Side-chain replacements in a minibinder against a DUF3368 protein

The target is a DUF3368 domain-containing protein from unclassified Bacteroidota.

Target sequence: MIIIADTSALIALSTCNALHLLEALFEKIAVPKLVYDECVIVNKSQSEKLLNFLCNRIELVENTKILDLPSNLGQGEISAMLLYKKVNANYLLIDDNRARKIAKYNDINIVGSLGILLIAKHKKLIKKITPFINMLEESEIYISKQLVHKIKKLAKE

Starting binder sequence: DDEEEETLDFLFRIFRAILRLARAARGSPALRAAEKRALPRLFSYINNYLDGDDGDDDYYFFRRRRQ

Structure prediction before any mutation:
Amino acid sequence: MIIIADTSALIALSTCNALHLLEALFEKIAVPKLVYDECVIVNKSQSEKLLNFLCNRIELVENTKILDLPSNLGQGEISAMLLYKKVNANYLLIDDNRARKIAKYNDINIVGSLGILLIAKHKKLIKKITPFINMLEESEIYISKQLVHKIKKLAKE
Amino acid sequence: DDEEEETLDFLFRIFRAILRLARAARGSPALRAAEKRALPRLFSYINNYLDGDDGDDDYYFFRRRRQ
């Protein structure tokens, strides 16, 4: 299974020390150059961990208008969706609500950072999701209390 | 809502059963294939539950510090 990853989800998983779960769940992980640049060059907080994780996972994609995409979508998100289509990926790792809706409209199979934690628990790669959620809540990343409640309810925690 | 949660509970029960059988059969190729087929449907229901259905743009939101 091949997963294409977007910037915000990679930062979230790096922030809670969960990048290795992607390697355990998927056979191939790839990012477009723009996502790599956002993770490593633009973003400071996780740049060294993300450099080490992503340096051999960069795939090239040309920006074309083969998708129905609104003008307010970020260039990294556009590139990730185009790469998904180019390589016939199985999933797109993406957390932004607007970008997730657009991906679904374009028939892209999406998964979020919290979905990764939940599946990892069910595969017994982690015992609980709560410690990972706590790390996210203690970070600069915003997660609504309602979303935390929902994911913990699904996890039975 | 309760219908979505019940559906997810059922799907997780099936997924865990597949995982338990795969462990007992030492990673049978057929059971690994069943695991891979179960994931897309499971993720679809998880997405629907977490995202809501009416355009709550901030519902599943991560903010980056950079502007």
């Amino acid at each position: 299974m091949i997963i294409i990853a977007d910037t915000s989800a990679l930062i979230a998983l790096s922030t809670c020390n969960a990048l290795h779960l992607l390697e355990a769940l998927f056979e191939k992980i790839a990012v477009p150059k723009l996502v790599y640049d956002e993770c490593v060059i633009v973003n400071k907080s996780q740049s060294e961990k993300l450099l080490n994780f992503l340096c051999n996972r960069i795939e090239l994609v040309e920006n074309t208008k083969i998708l129905d995409l609104p003008s307010n979508l970020g260039q990294g998100e556009i590139s990730a969706m185009l790469l998904y289509k180019k390589v016939n990926a199985n999933y797109l790792l993406i957390d932004d609500n607007r970008a997730r809706k657009i991906a679904k409209y374009n028939d892209i199979n999406i998964v979020g950072s919290l979905g990764i934690l939940l599946i990892a628990k069910h595969k017994k790669l982690i015992k609980k999701i709560t410690p990972f959620i706590n790390m996210l809540e203690e970070s600069e990343i915003y997660i609504s209390k309602q979303l935390v409640h929902k994911i913990k309810k699904l996890a039975k925690e | 809502d309760d219908e979505e949660e019940e559906t997810l509970d059922f799907l997780f029960r099936i997924f865990r059963a597949i995982l338990r059988l795969a462990r007992a059969a030492r990673g049978s190729p057929a059971l690994r294939a069943a695991e891979k087929r179960a994931l897309p449907r499971l993720f679809s229901y998880i997405n629907n539950y977490l995202d809501g259905d009416d355009g709550d743009d901030d519902y599943y939101f991560f903010r980056r510090r950079r502007q």

All structures and effects described here come from modelling, and none has been checked by experiment.

What happens when Y59Q/R63S/R66H is made in the starting binder, our first parent? Prediction: affinity is essentially unchanged, so the parent stays. In the binder's tail, Y59 rests against target Q146 and K150, whereas glutamine only brushes Y142 and S144. S63 gives up the arginine's contact with target Y142, and position 66 has no lasting partner either way. These tail contacts appear dispensable.

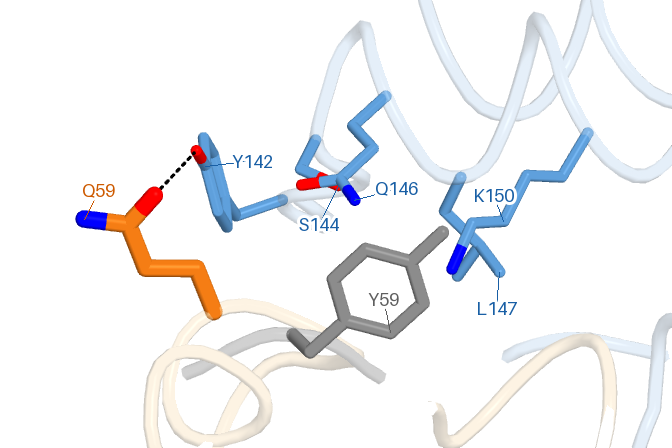
Y59Q near target Y142, S144, Q146 and K150, with the old side chain gray, the new one orange and target residues blue. Throughout, dashed lines are the polar contacts of just the one model drawn; some don't hold up in repeat predictions, and the text doesn't count them.

How does E5K/E35D/Y59W fare? Prediction: it strongly destabilizes the complex, and no reliable binding arrangement emerges. The parent's E5 and E35 form salt bridges with target K153 and K123. Reversing one charge and shortening the other side chain could disrupt both, although the bulky tryptophan may also contribute.

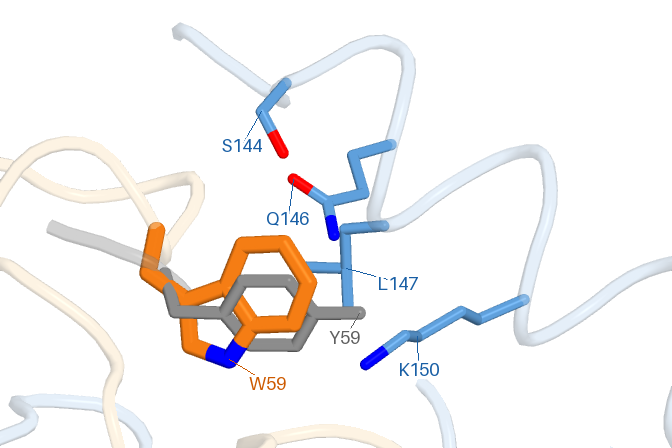
Y59W beside target S144, Q146, L147 and K150.

What does F43R do in the binder's second helix? Prediction: affinity decreases sharply, leaving the binder's placement uncertain. F43 lies against target Y91, V111 and I119. This largely nonpolar patch probably suits a phenyl ring much better than a charged group that needs water or an acidic partner.

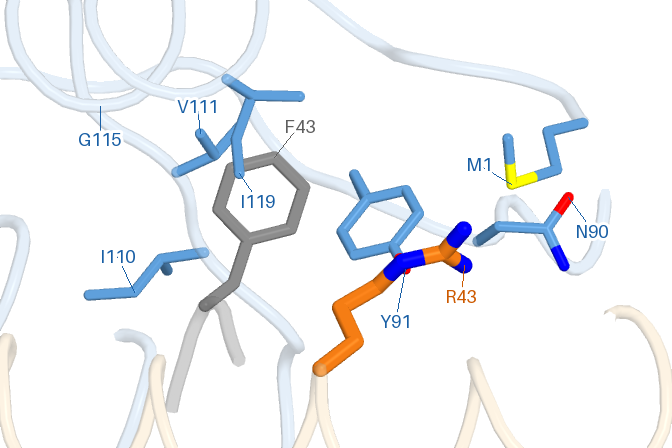
F43R overlaid on the parent complex, near target Y91, V111 and I119.

What follows from D9F/Y59S/F61S? Prediction: affinity increases, and this variant becomes the parent. In the first helix, D9 trades its salt bridge to target K156 for phenylalanine packing against L154 and K156. Both tail serines touch the target only lightly, as F61 did, and Y59's packing on target Q146 and K150 is lost. The added nonpolar contact at position 9 is a plausible cause, but the three replacements share the credit.

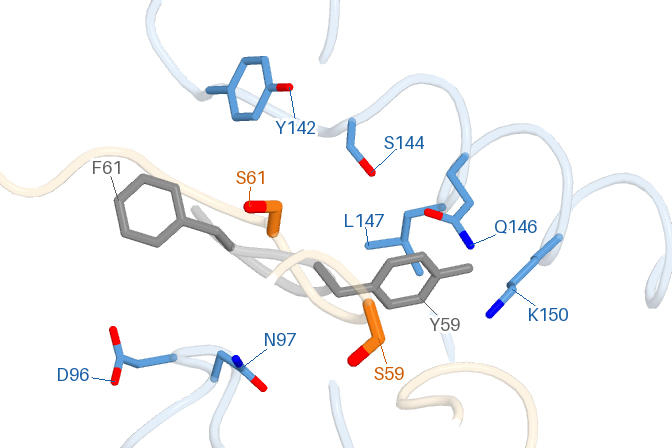
F61S and Y59S near target N97, Y142, S144 and L147.

How does the complex respond to F12V? Prediction: it is greatly destabilized. From the first helix, F12 spans target L118, H122 and L154, while valine reaches only H122. Binder K36 also loses its salt bridge to target E27. Valine is hydrophobic too, so the missing property is probably the reach of the ring.

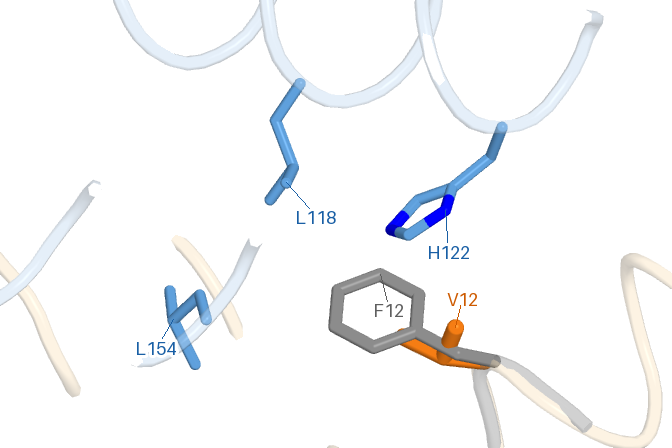
F12V with target L118, H122 and L154.

What is the effect of S61D in the tail? Prediction: affinity holds about level, and the parent is kept. Serine and aspartate both just graze target Y142, I143, S144 and L147. So loose a contact apparently leaves room for a negative charge without rewarding it.

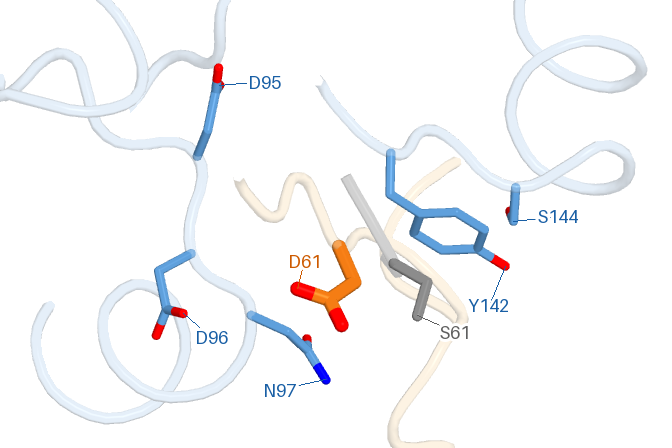
S61D near target D95, N97, Y142 and S144.

Where does L19H/L50V/R63K lead? Prediction: affinity decreases. H19 keeps the leucine's contact with target K123 and adds a hydrogen bond to its backbone. However, the shorter V50 retains target L147 and I151 without reaching K150, and K63 loses the backbone hydrogen bond to target Y142. Binder Y60's bond to target D95 also disappears. Together, the losses seem to outweigh the new bond.

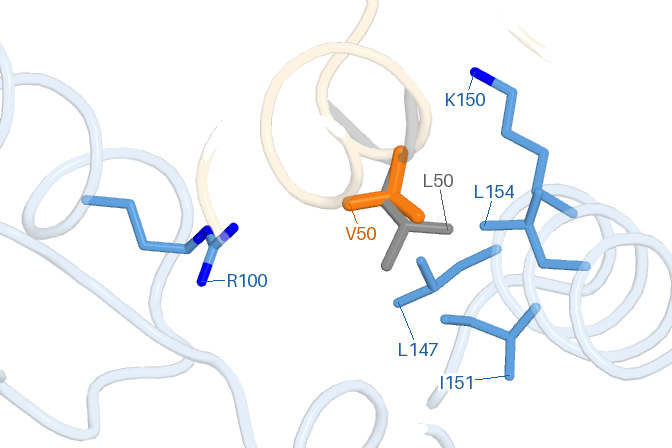
L50V among target L147, K150, I151 and L154.

What comes of E5I/F62W/Q67F? Prediction: the complex is severely destabilized, with no dependable model of the bound state. The parent's F62 nestles among target residues including A12, L114, I143 and L147, where tryptophan may be too large. Isoleucine also cannot form E5's salt bridge to target K153, while Q67 has no regular partner to lose. The individual effects cannot be separated.

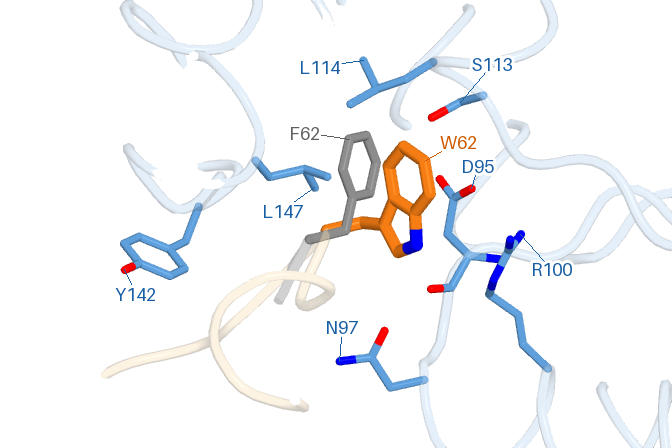
F62W near target D95, S113, L114 and L147.

What does L39F bring to the second helix? Prediction: a large decrease in affinity. Leucine and phenylalanine both contact target M1 and I119, and binder F62 even gains contact with target I141. The contacts do not explain the result, though a rigid ring may fit here less well than a branched chain.

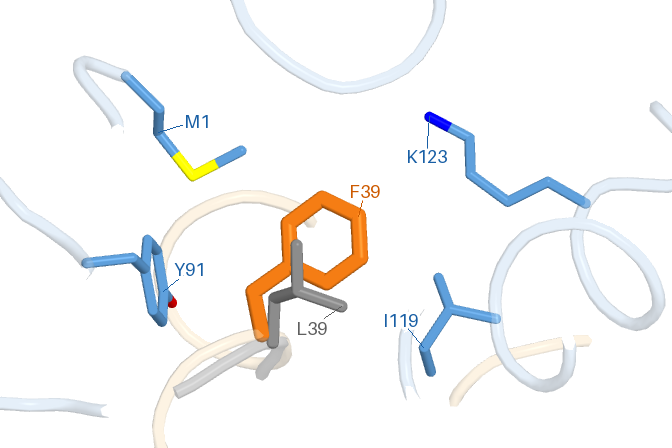
L39F with target M1, Y91, I119 and K123.

How does F9K/F43I/N47E compare with the parent? Prediction: it destabilizes the complex. K9 loses the ring's packing against target L154 and K156, and I43 keeps target Y91, V111 and I119 but misses G115. N47 hydrogen-bonds to target R100 and the I110 backbone, whereas E47 forms a salt bridge with R100 and bonds to the G112 backbone. The new charge pair may not repay the loss of the aromatic rings.

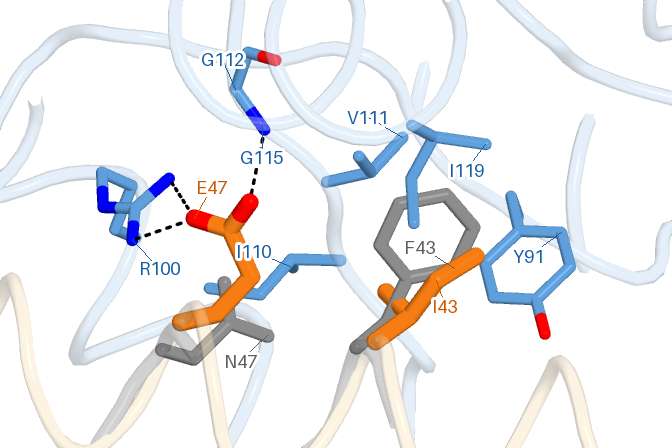
F43I and N47E near target Y91, R100, I110, V111 and G112.

What happens with F15Q/Y60L/F62Y? Prediction: affinity falls steeply, and the binder finds no well-defined position. In the parent, F15 covers target I119, H122 and K123, and Y60 hydrogen-bonds to target D95 while lying against R100 and L147. The variant makes position 15 polar, removes the hydroxyl at 60 and adds one in the mostly nonpolar surroundings of 62. Any of these could be costly.

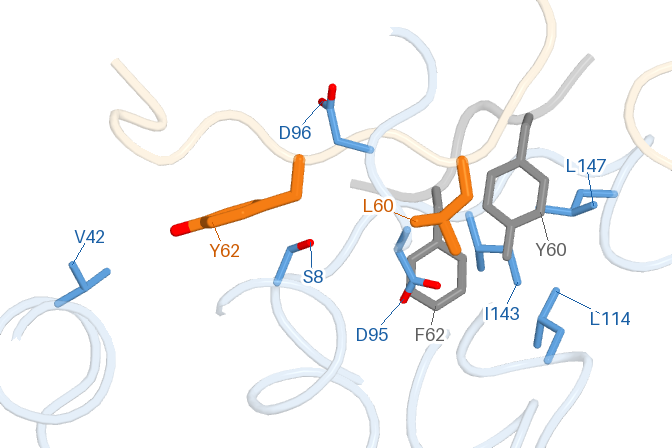
F62Y and Y60L overlaid on the parent complex, near target D95, L114, I143 and L147.

What is the result of R16L in the first helix? Prediction: it destabilizes the complex. Arginine hydrogen-bonds to target H122, which leucine can only lean against. Farther along the helix, binder E5 and L8 lose contact with target K153 and L154. This suggests that the hydrogen bond helps keep the helix seated.

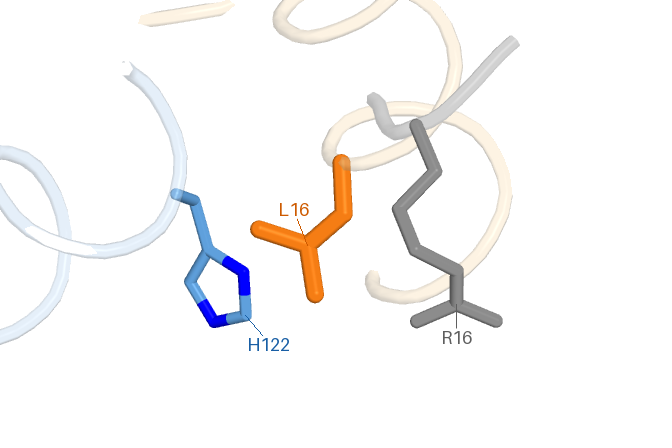
R16L beside target H122, with the parent binder superposed on the variant's pose.

How does F12I/E35W/F62I turn out? Prediction: affinity decreases greatly. I12 touches only target H122, just as valine did, and binder F15 and R16 lose their hold on that histidine. W35 exchanges the salt bridge to target K123 for contact with M1. I62 stays near target L114 and I143 but no longer meets A12. Given F12V, shrinking position 12 could account for much of the decline.

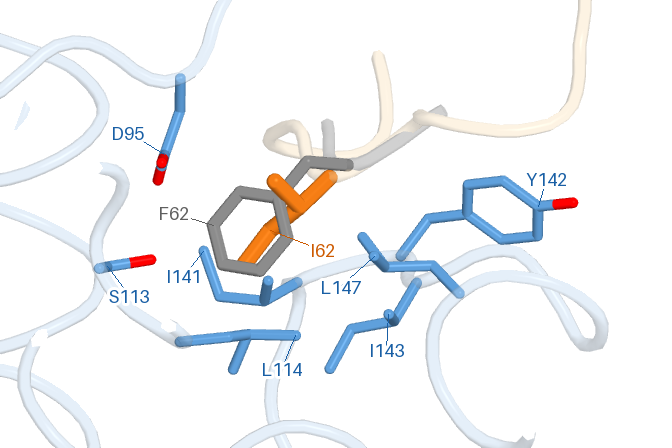
F62I among target D95, L114, I141, I143 and L147.

What does L8M/F43M/S61W do? Prediction: it markedly destabilizes the complex. M8 preserves the contact with target L154, and W61 packs far more extensively than serine, against residues including target D95, R100 and L114. Yet M43 misses target G115, and binder L42 and I46 both leave target I119. The second helix may be displaced, whether by the methionine at 43 or by the enlarged tail.

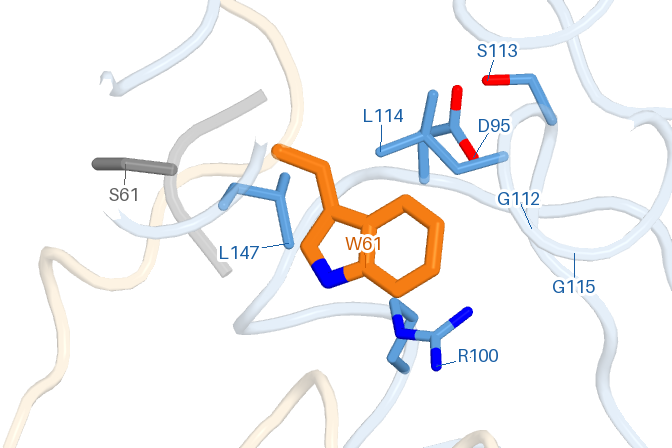
S61W near target D95, R100, G112, L114 and L147.

What changes with E5L/R23K/D57E? Prediction: affinity barely moves, and the parent remains. L5 replaces the salt bridge to target K153 with packing against K153 and L154. K23 avoids the arginine's close approach to the like-charged target K124, while E57 loses a backbone hydrogen bond to target N97. Gains and losses may cancel, and the salt bridge at position 5 is evidently not essential.

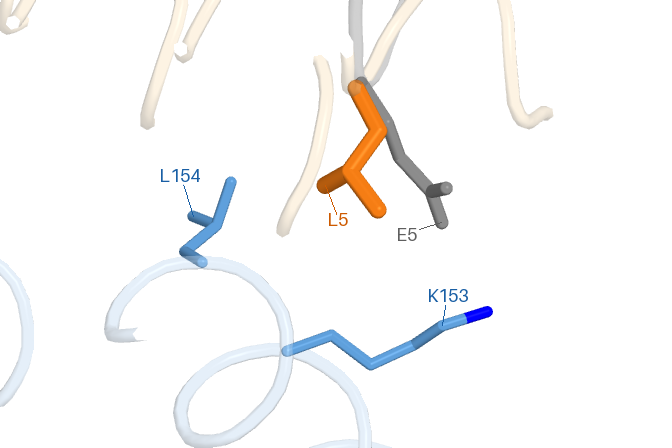
E5L beside target K153 and L154.

How does F62V affect the tail's fit? Prediction: the complex is about as stable as before, so F62 is retained. Valine keeps target D95, L114 and I143 but gives up others, including A12 and L147. Its backbone now hydrogen-bonds to that of D95, and binder Y60 gains bonds to the backbone of target S113 and L114. The flexible tail seems to compensate for a smaller side chain, as the helix around position 12 does not.

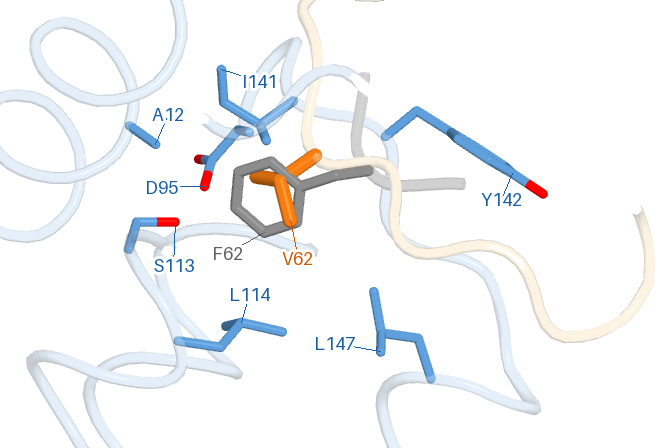
F62V with target A12, D95, S113, L114 and L147.

What follows from P40A in the second helix? Prediction: it stabilizes the complex, and the variant becomes the parent. Both residues only skim target Y91, and binder K36's salt bridge to target E27 is lost, as is R23's approach to the like-charged target K124. The contacts offer no clear explanation. Proline lacks the amide hydrogen needed for helical bonding, so alanine may steady the helix that presents L39 and F43.

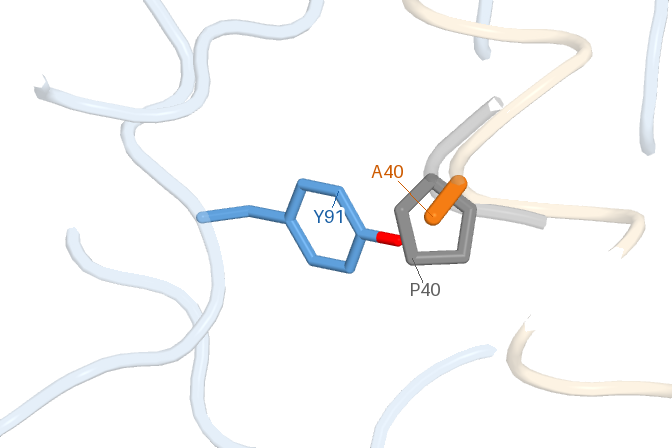
P40A next to target Y91.

What is the effect of G27A/K36H/R63H? Prediction: affinity decreases. Position 27, in the loop between the helices, has no persistent target partner. H36 still touches target M1, and H63 retains both the packing and the backbone hydrogen bond with target Y142. With these contacts preserved, the cause is unclear, though reduced loop flexibility or lost positive charge could matter.

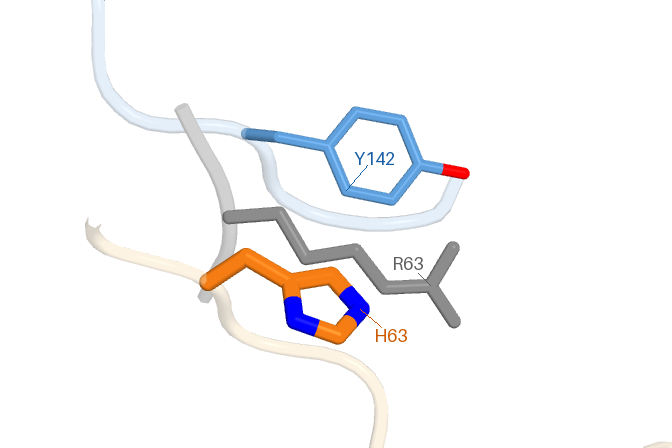
R63H next to target Y142.

The best design overall carries D9F/P40A/Y59S/F61S. Its interface is modelled with confidence, and its predicted affinity is far above that of the starting binder.

Final binder sequence: DDEEEETLFFLFRIFRAILRLARAARGSPALRAAEKRALARLFSYINNYLDGDDGDDDSYSFRRRRQ

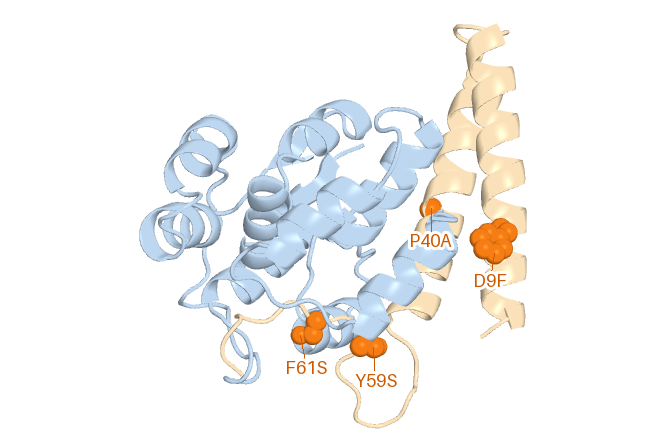
The final complex, with the target pale blue, the binder pale orange and side chains that differ from the start as orange spheres.

What, then, does this target want? The predictions favor two helices that present well-fitted hydrophobic side chains. On the first, binder F12 supplies a large ring for target L118 and H122, with F15 alongside and R16 hydrogen-bonding to H122. F9 against target L154 and K156 belongs to the preferred design, although its effect is never isolated. On the second, the models favor leucine at 39 and phenylalanine at 43 against the patch around target I119, with helix-friendly alanine at 40. Binder I46 and L50 extend the nonpolar face, while E35 pairs with target K123, and N47 and D51 engage target R100.

In the tail, the favored design keeps Y60 bonded to target D95 and a nonpolar residue at 62, where phenylalanine and valine do about equally well. Small polar residues are accepted at 59 and 61. The predictions argue against shrinking F12, putting arginine at 43, enlarging L39 to a ring or replacing R16 with leucine. They also show that extra contacts in one place need not improve the complex as a whole.